Mutating a minibinder against Penicillium nuclear transport factor 2

The target is nuclear transport factor 2 from Penicillium, or one domain of it: MADFKEIAQNFVTYYYTNFDADRTKLAMLYREESNLTFQEADVQGAAAIMEKITTLGFNQVRHEITSIDTQPTPAGGLIVTVIGGLITDGEERPQNFYQTFHLVPEANGGFWVANDMFRLTFPIA

The site spans a helical face, including the target's Asn10, Thr13, Tyr14 and Met28, and a neighboring stretch of strand and loop from Glu106 to Phe111.

The starting binder has 79 residues: GRYRNFSAEKLVEKEDIEKLKELAKNYDEESKKKIEELLEELAERIKEKFGLEVKLGAFMVYDPNGELLDLFLTGWEEQ

Structure prediction before any mutation:
Amino acid sequence: MADFKEIAQNFVTYYYTNFDADRTKLAMLYREESNLTFQEADVQGAAAIMEKITTLGFNQVRHEITSIDTQPTPAGGLIVTVIGGLITDGEERPQNFYQTFHLVPEANGGFWVANDMFRLTFPIA
Amino acid sequence: GRYRNFSAEKLVEKEDIEKLKELAKNYDEESKKKIEELLEELAERIKEKFGLEVKLGAFMVYDPNGELLDLFLTGWEEQ
């Protein structure tokens, strides 16, 4: 009965609530096989991904979500794309971002993040 | 309408969270149904107590061995 859109919404709420409050908690979602692209950097593995996430050079952050797009994959996973604004360290103006996750199912009904692509976006002048 | 997603943990008792976690430890079809029933009960309790019309969901995180690492209670409110 769970709709894949509901699964995606629950995941996104979990991810960004914890990212903004205590991002070290997100280590649980990543594995040795996980890949993160953050802007121009590509990293693999839970330890390297968490190193990247925890050293981003801002202490306070808030994600504001504009939209969530999701599609099931043939292997039972989900592609989830988030568009929103990122506010850091007292800055007033949000910076646009997108982030795409590939959630891979576990037999017990859980998911882990196999692929994660994050990019801050800028207007083209 | 549009939905607003939020953490719903503050709208329920700690005992309710622990009951959800216990059910999620062995997530089979029977436990799934019990979790769904409890989420519906909690949503009704929230409506009665606070006057809020919400749908509740949960996101569970397991390790590769199947041990429950976390359960996060989510709420959805149509705007």

Structures and outcomes alike are computed, with each effect judged by how a structure prediction model rates the interface and nothing measured in a lab. Each trial mutates the baseline, the best binder so far.

1. Consider glutamate in place of Tyr62. Does it raise, lower or preserve predicted binding? It lowers it. Tyr62, on the binder's second strand, rests against the target's Asn108 and Gly110, while the variant cannot be placed reliably. A negative charge may be unwelcome so near the target's Glu106.

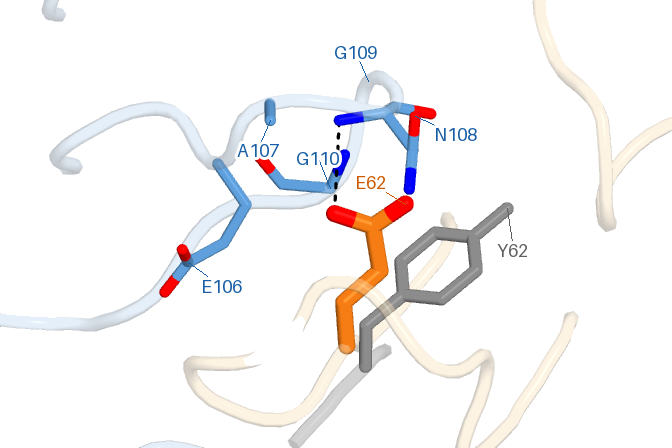
Glutamate in place of Tyr62 near target Glu106, Asn108 and Gly110, with the old side chain gray, the new one orange and target residues blue. Here and below, any dashes link polar atoms that lie close in one sampled model; the text counts only contacts that most of the models share.

2. Would leucine in place of Asn5 give a better binder? Yes, a better one is predicted, and it becomes the baseline. This first-strand position gives up a hydrogen bond to the target's Thr13 but still touches it and now reaches target Ile65. Nonpolar packing, or a better fit to the strand, may outweigh the contacts lost here and elsewhere.

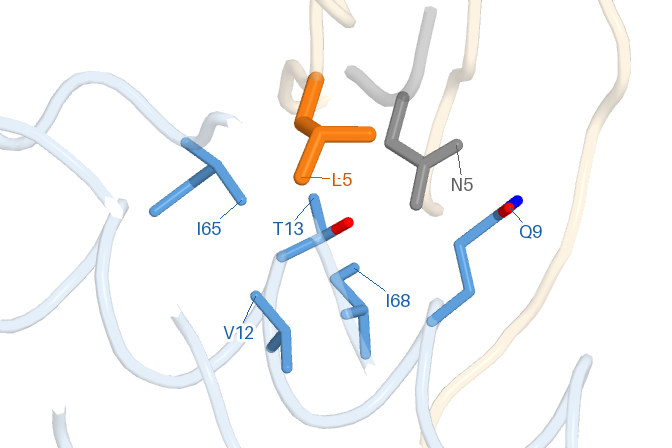
Leucine in place of Asn5, near target Thr13 and Ile65.

3. With leucine in place of Tyr62 and asparagine in place of Asp63, is binding expected to be tighter than the baseline's? No, less tight. Leu62 keeps the contacts with target Asn108 and Gly110, but loop residue 63 loses its backbone hydrogen bond to that asparagine. Either mutation could be responsible.

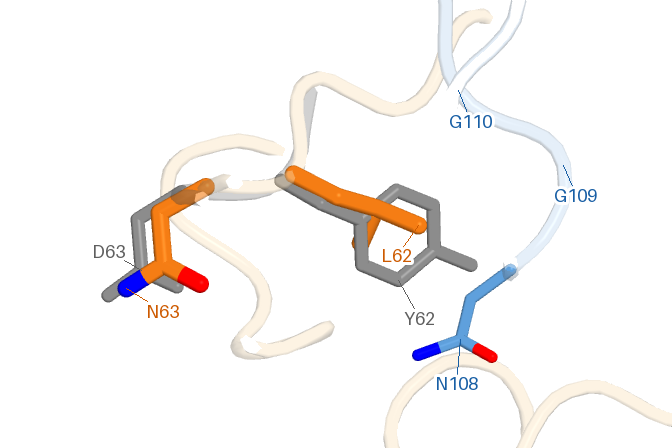
Leucine in place of Tyr62 and asparagine in place of Asp63, near target Asn108 to Gly110.

4. How would valine in place of Ala58 change engagement with the target? It strengthens modelled engagement and is kept. Both residues form a backbone hydrogen bond to target Asn10, and the binder's Asp70 gains a hydrogen bond to target Tyr14. Valine's branched side chain favors strands, so it may steady the second strand.

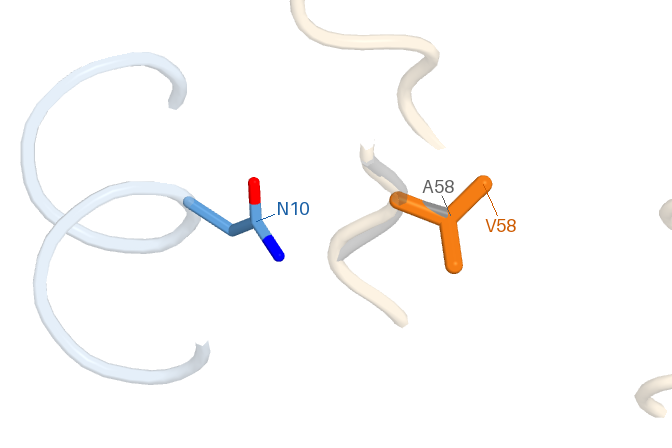
Valine in place of Ala58, near target Asn10.

5. Consider aspartate in place of Gly57, isoleucine in place of Val58, leucine in place of Phe59 and glutamine in place of Phe72. Does predicted binding rise, fall or hold? It falls sharply. The two rings cover the target's Asn10, Phe11, Thr13, Tyr14 and Thr17, and the variant finds no dependable position. Losing that aromatic cover is a plausible cause, though no mutation is isolated.

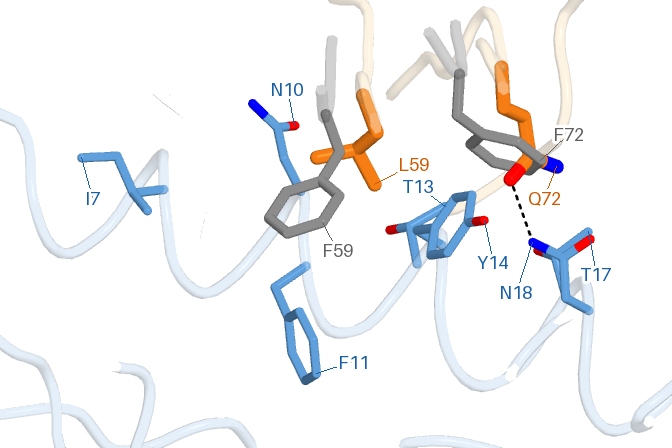
Leucine in place of Phe59 and glutamine in place of Phe72, near target Phe11, Tyr14 and Thr17.

6. Would histidine in place of Arg2 make a better binder? No, an equivalent one is predicted, so arginine stays. Either loop residue only grazes the target's Ile65 and Thr66, which probably leaves its chemistry little to act on.

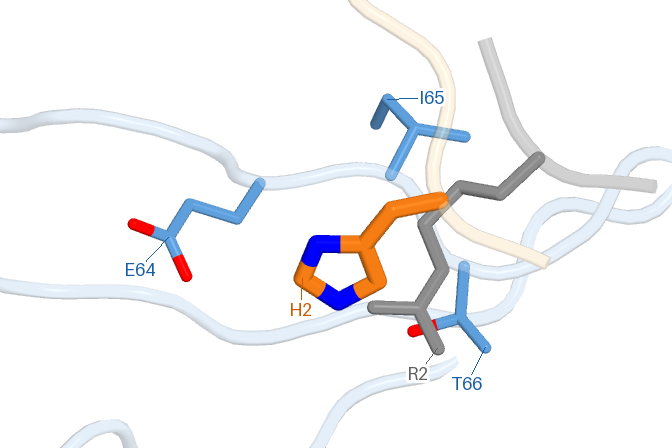
Histidine in place of Arg2, near target Ile65 and Thr66.

7. Does the variant with phenylalanine in place of Leu69 bind more tightly in the model? No, about as tightly, and leucine stays. Both side chains lean on target Met28 from the third strand, so the ring finds no new partner. The binder's Asp70 loses its hydrogen bond to target Tyr14 without evident cost.

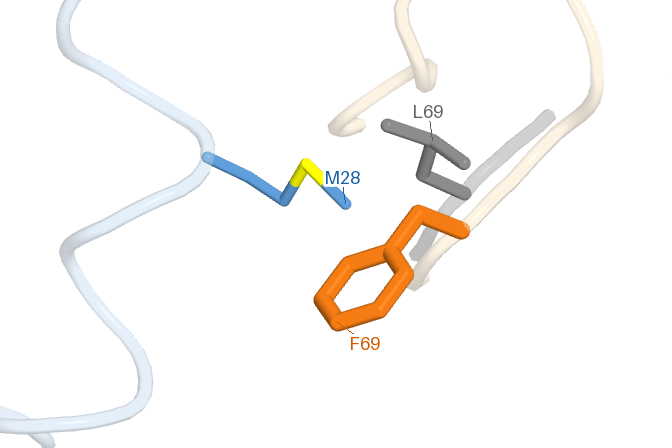
Phenylalanine in place of Leu69, near target Met28.

8. How would serine in place of Tyr62 and lysine in place of Trp76 change engagement? They greatly strengthen predicted engagement, and both are carried forward. Where tyrosine lies against target Asn108 and Gly110, serine touches Glu106 and Gly110 and makes backbone hydrogen bonds to the target's Arg31 and Phe111. On the third strand, Lys76 hydrogen-bonds to target Gln9, which tryptophan simply rests against. The small serine may let the two backbones approach and pair, although lysine could share the credit.

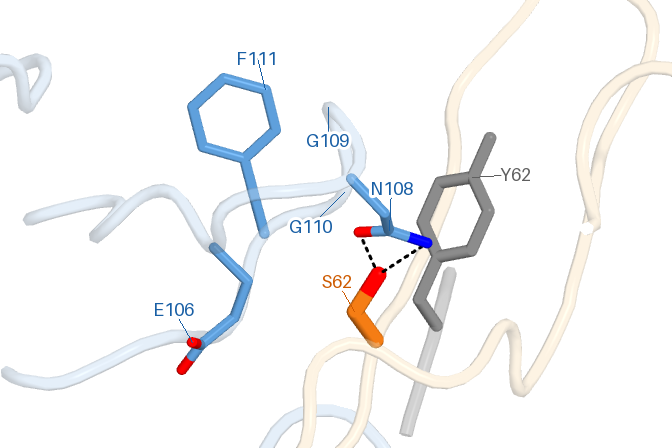
Serine in place of Tyr62, near target Glu106, Gly110 and Phe111.

9. Consider isoleucine in place of Leu5, leucine in place of Phe59, histidine in place of Glu67 and glutamate in place of Asp70. What happens to computed binding? It drops steeply, and no trustworthy arrangement emerges. In the baseline, Phe59 sits among target Phe11, Tyr14, Leu103 and Phe111, while Asp70 hydrogen-bonds to that tyrosine. Leucine may underfill the pocket and the longer glutamate may fit poorly, but the effects cannot be separated.

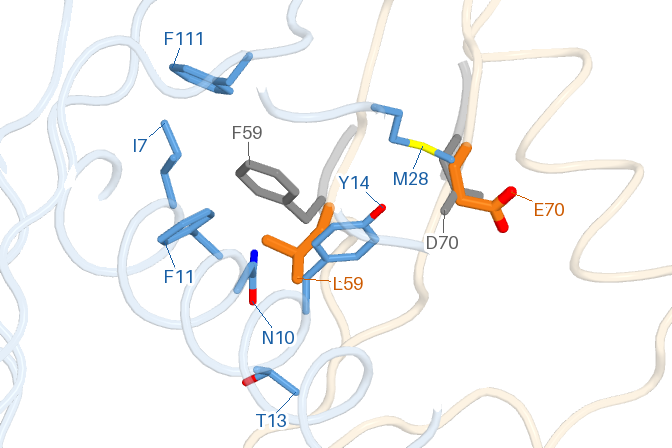
Leucine in place of Phe59 and glutamate in place of Asp70, laid onto the earlier pose near target Phe11, Tyr14 and Met28.

10. Would lysine in place of Arg45, glutamate in place of Pro64, methionine in place of Phe72 and alanine in place of Gly75 give a better binder? Yes, by prediction, and all four join the baseline. Flexible, nonpolar Met72 covers target Thr13, Tyr14 and Thr17 as the ring does. Glu64 only brushes target Arg31, which proline lies against, and positions 45 and 75 make no lasting target contact. The binder's Asp70 adds packing against target Tyr14, but the contacts do not clearly explain the gain.

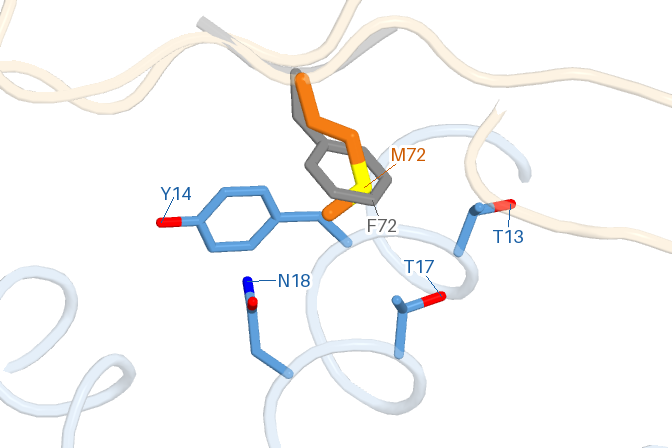
Methionine in place of Phe72, near target Thr13, Tyr14 and Thr17.

11. With valine in place of Asp70, is the design expected to bind more tightly? No, far less tightly. Valine still touches target Tyr14 and Met28, but its side chain cannot accept the tyrosine's hydrogen bond. The spot seems to prefer a short polar group, although that bond disappears harmlessly in trial 7 and may be only part of the reason.

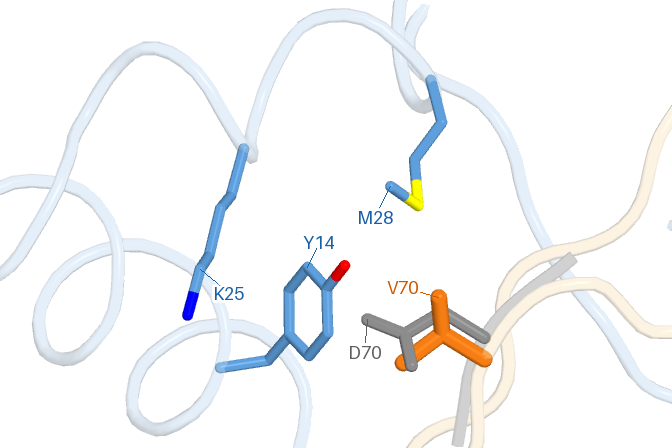
Valine in place of Asp70, near target Tyr14, Lys25 and Met28.

12. How would arginine in place of Glu64 change engagement? It leaves modelled engagement about unchanged, so glutamate stays. Where glutamate hardly reaches the target, arginine forms a salt bridge with target Glu33 and presses against the positively charged target Arg31. Attraction and repulsion may cancel.

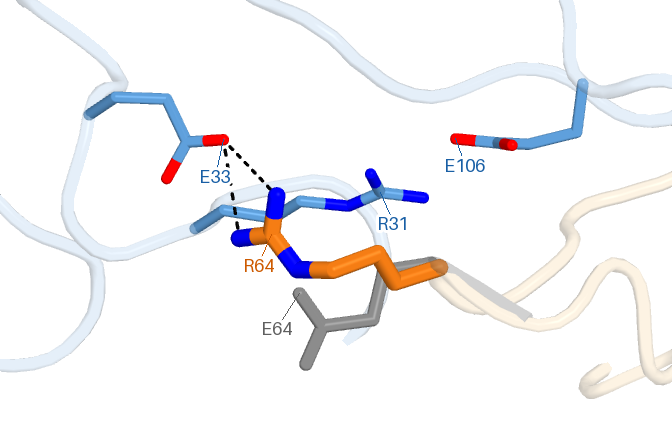
Arginine in place of Glu64, near target Arg31 and Glu33.

13. Consider aspartate in place of Ser62 and phenylalanine in place of Leu68. Do they raise, lower or preserve predicted binding? They lower it greatly. Position 62 loses its hydrogen bonds to target Arg31 and Asn108, and the binder's Met60 no longer pairs with the backbone of target Phe111. Loop residue 68 has little contact to lose, so suspicion falls on the new charge near target Glu106, echoing trial 1.

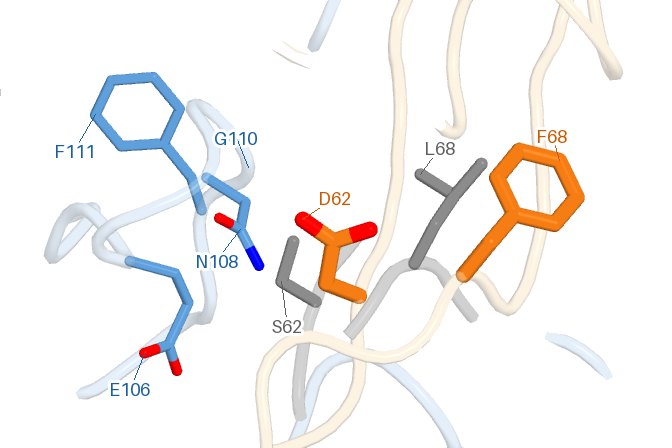
Aspartate in place of Ser62 and phenylalanine in place of Leu68, near target Glu106, Asn108 and Phe111.

14. Would arginine in place of Lys55 and isoleucine in place of Phe59 yield a better binder? No, a much worse one is predicted. Arg55 preserves the salt bridge to target Glu6, but Ile59 fails to reach target Leu103 and Phe111. Backbone hydrogen bonds from the binder's Met60 and Ser62 also vanish. The missing ring is the likelier cause, perhaps because it anchors the second strand.

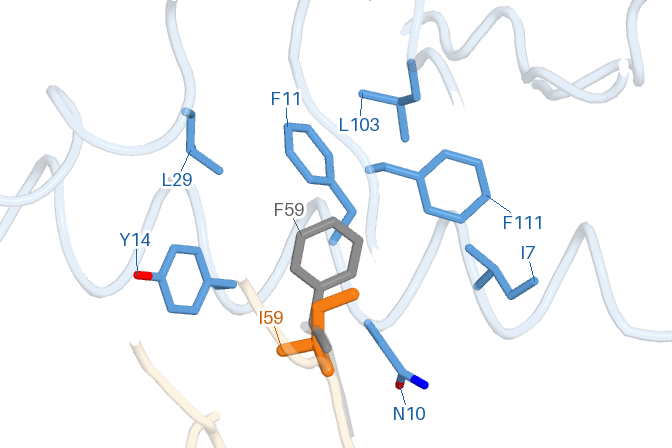
Isoleucine in place of Phe59, near target Phe11, Tyr14, Leu103 and Phe111.

15. Does asparagine in place of Leu5, restoring the starting residue, tighten predicted binding? No, it loosens it, in agreement with trial 2. Both residues now only skim target Gln9 and Thr13, and the binder's Tyr3 even gains contacts, so the interface does not explain the loss. Leucine may better support the binder's own strand.

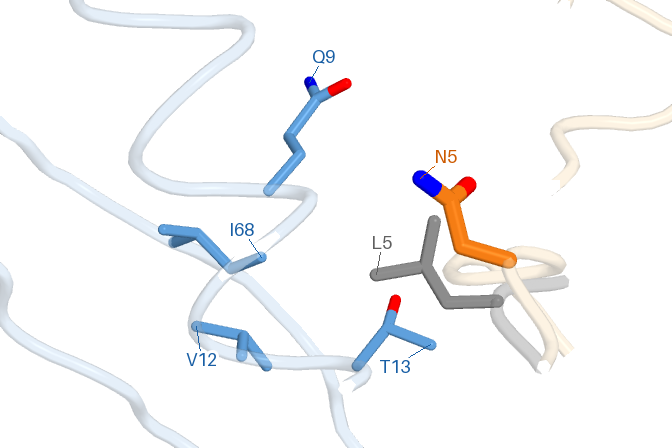
Asparagine in place of Leu5, near target Gln9, Thr13 and Ile68.

16. How would arginine in place of Ala24 change engagement? It weakens computed engagement, and alanine stays. Neither residue, on the binder's first helix, keeps contact with the target, though the binder's Ser62 stops resting against target Glu106. Any effect of the bulky, charged side chain is presumably indirect.

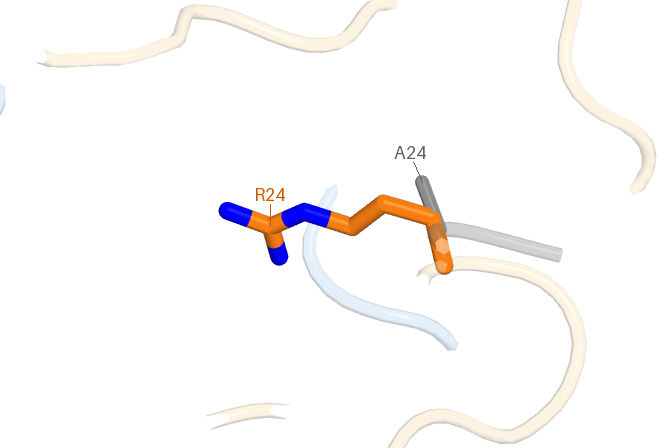
Arginine in place of Ala24, with no target residue close enough to draw.

The best design comes from trial 10 and is predicted to bind far better than the start, with a confidently modelled interface. It carries Leu5, Lys45, Val58, Ser62, Glu64, Met72, Ala75 and Lys76: GRYRLFSAEKLVEKEDIEKLKELAKNYDEESKKKIEELLEELAEKIKEKFGLEVKLGVFMVSDENGELLDLMLTAKEEQ

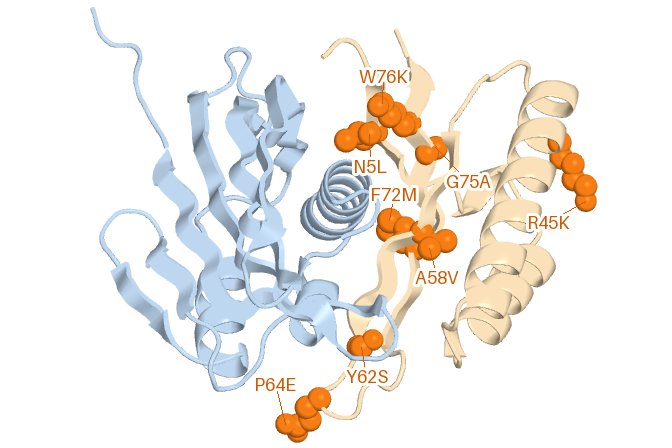
The final complex, with the target pale blue, the binder pale orange and side chains that differ from the start as orange spheres.

The predictions favor a binder whose second and third strands carry the interface. On the second, they favor an aromatic ring at 59 among target Phe11, Tyr14, Leu103 and Phe111, a strand-forming valine at 58 and a small, uncharged residue at 62, with Met60 pairing to the target's backbone. On the third, they favor aspartate at 70 beside target Tyr14 and nonpolar side chains at 69 and 72, while Thr74 and Lys76 meet target Asn10 and Gln9. Leucine is preferred to asparagine at 5.

They argue against an acidic residue at 62, valine at 70 and arginine at 24. Replacing the binder's Phe59 with leucine or isoleucine also looks costly, although those mutations always come with others.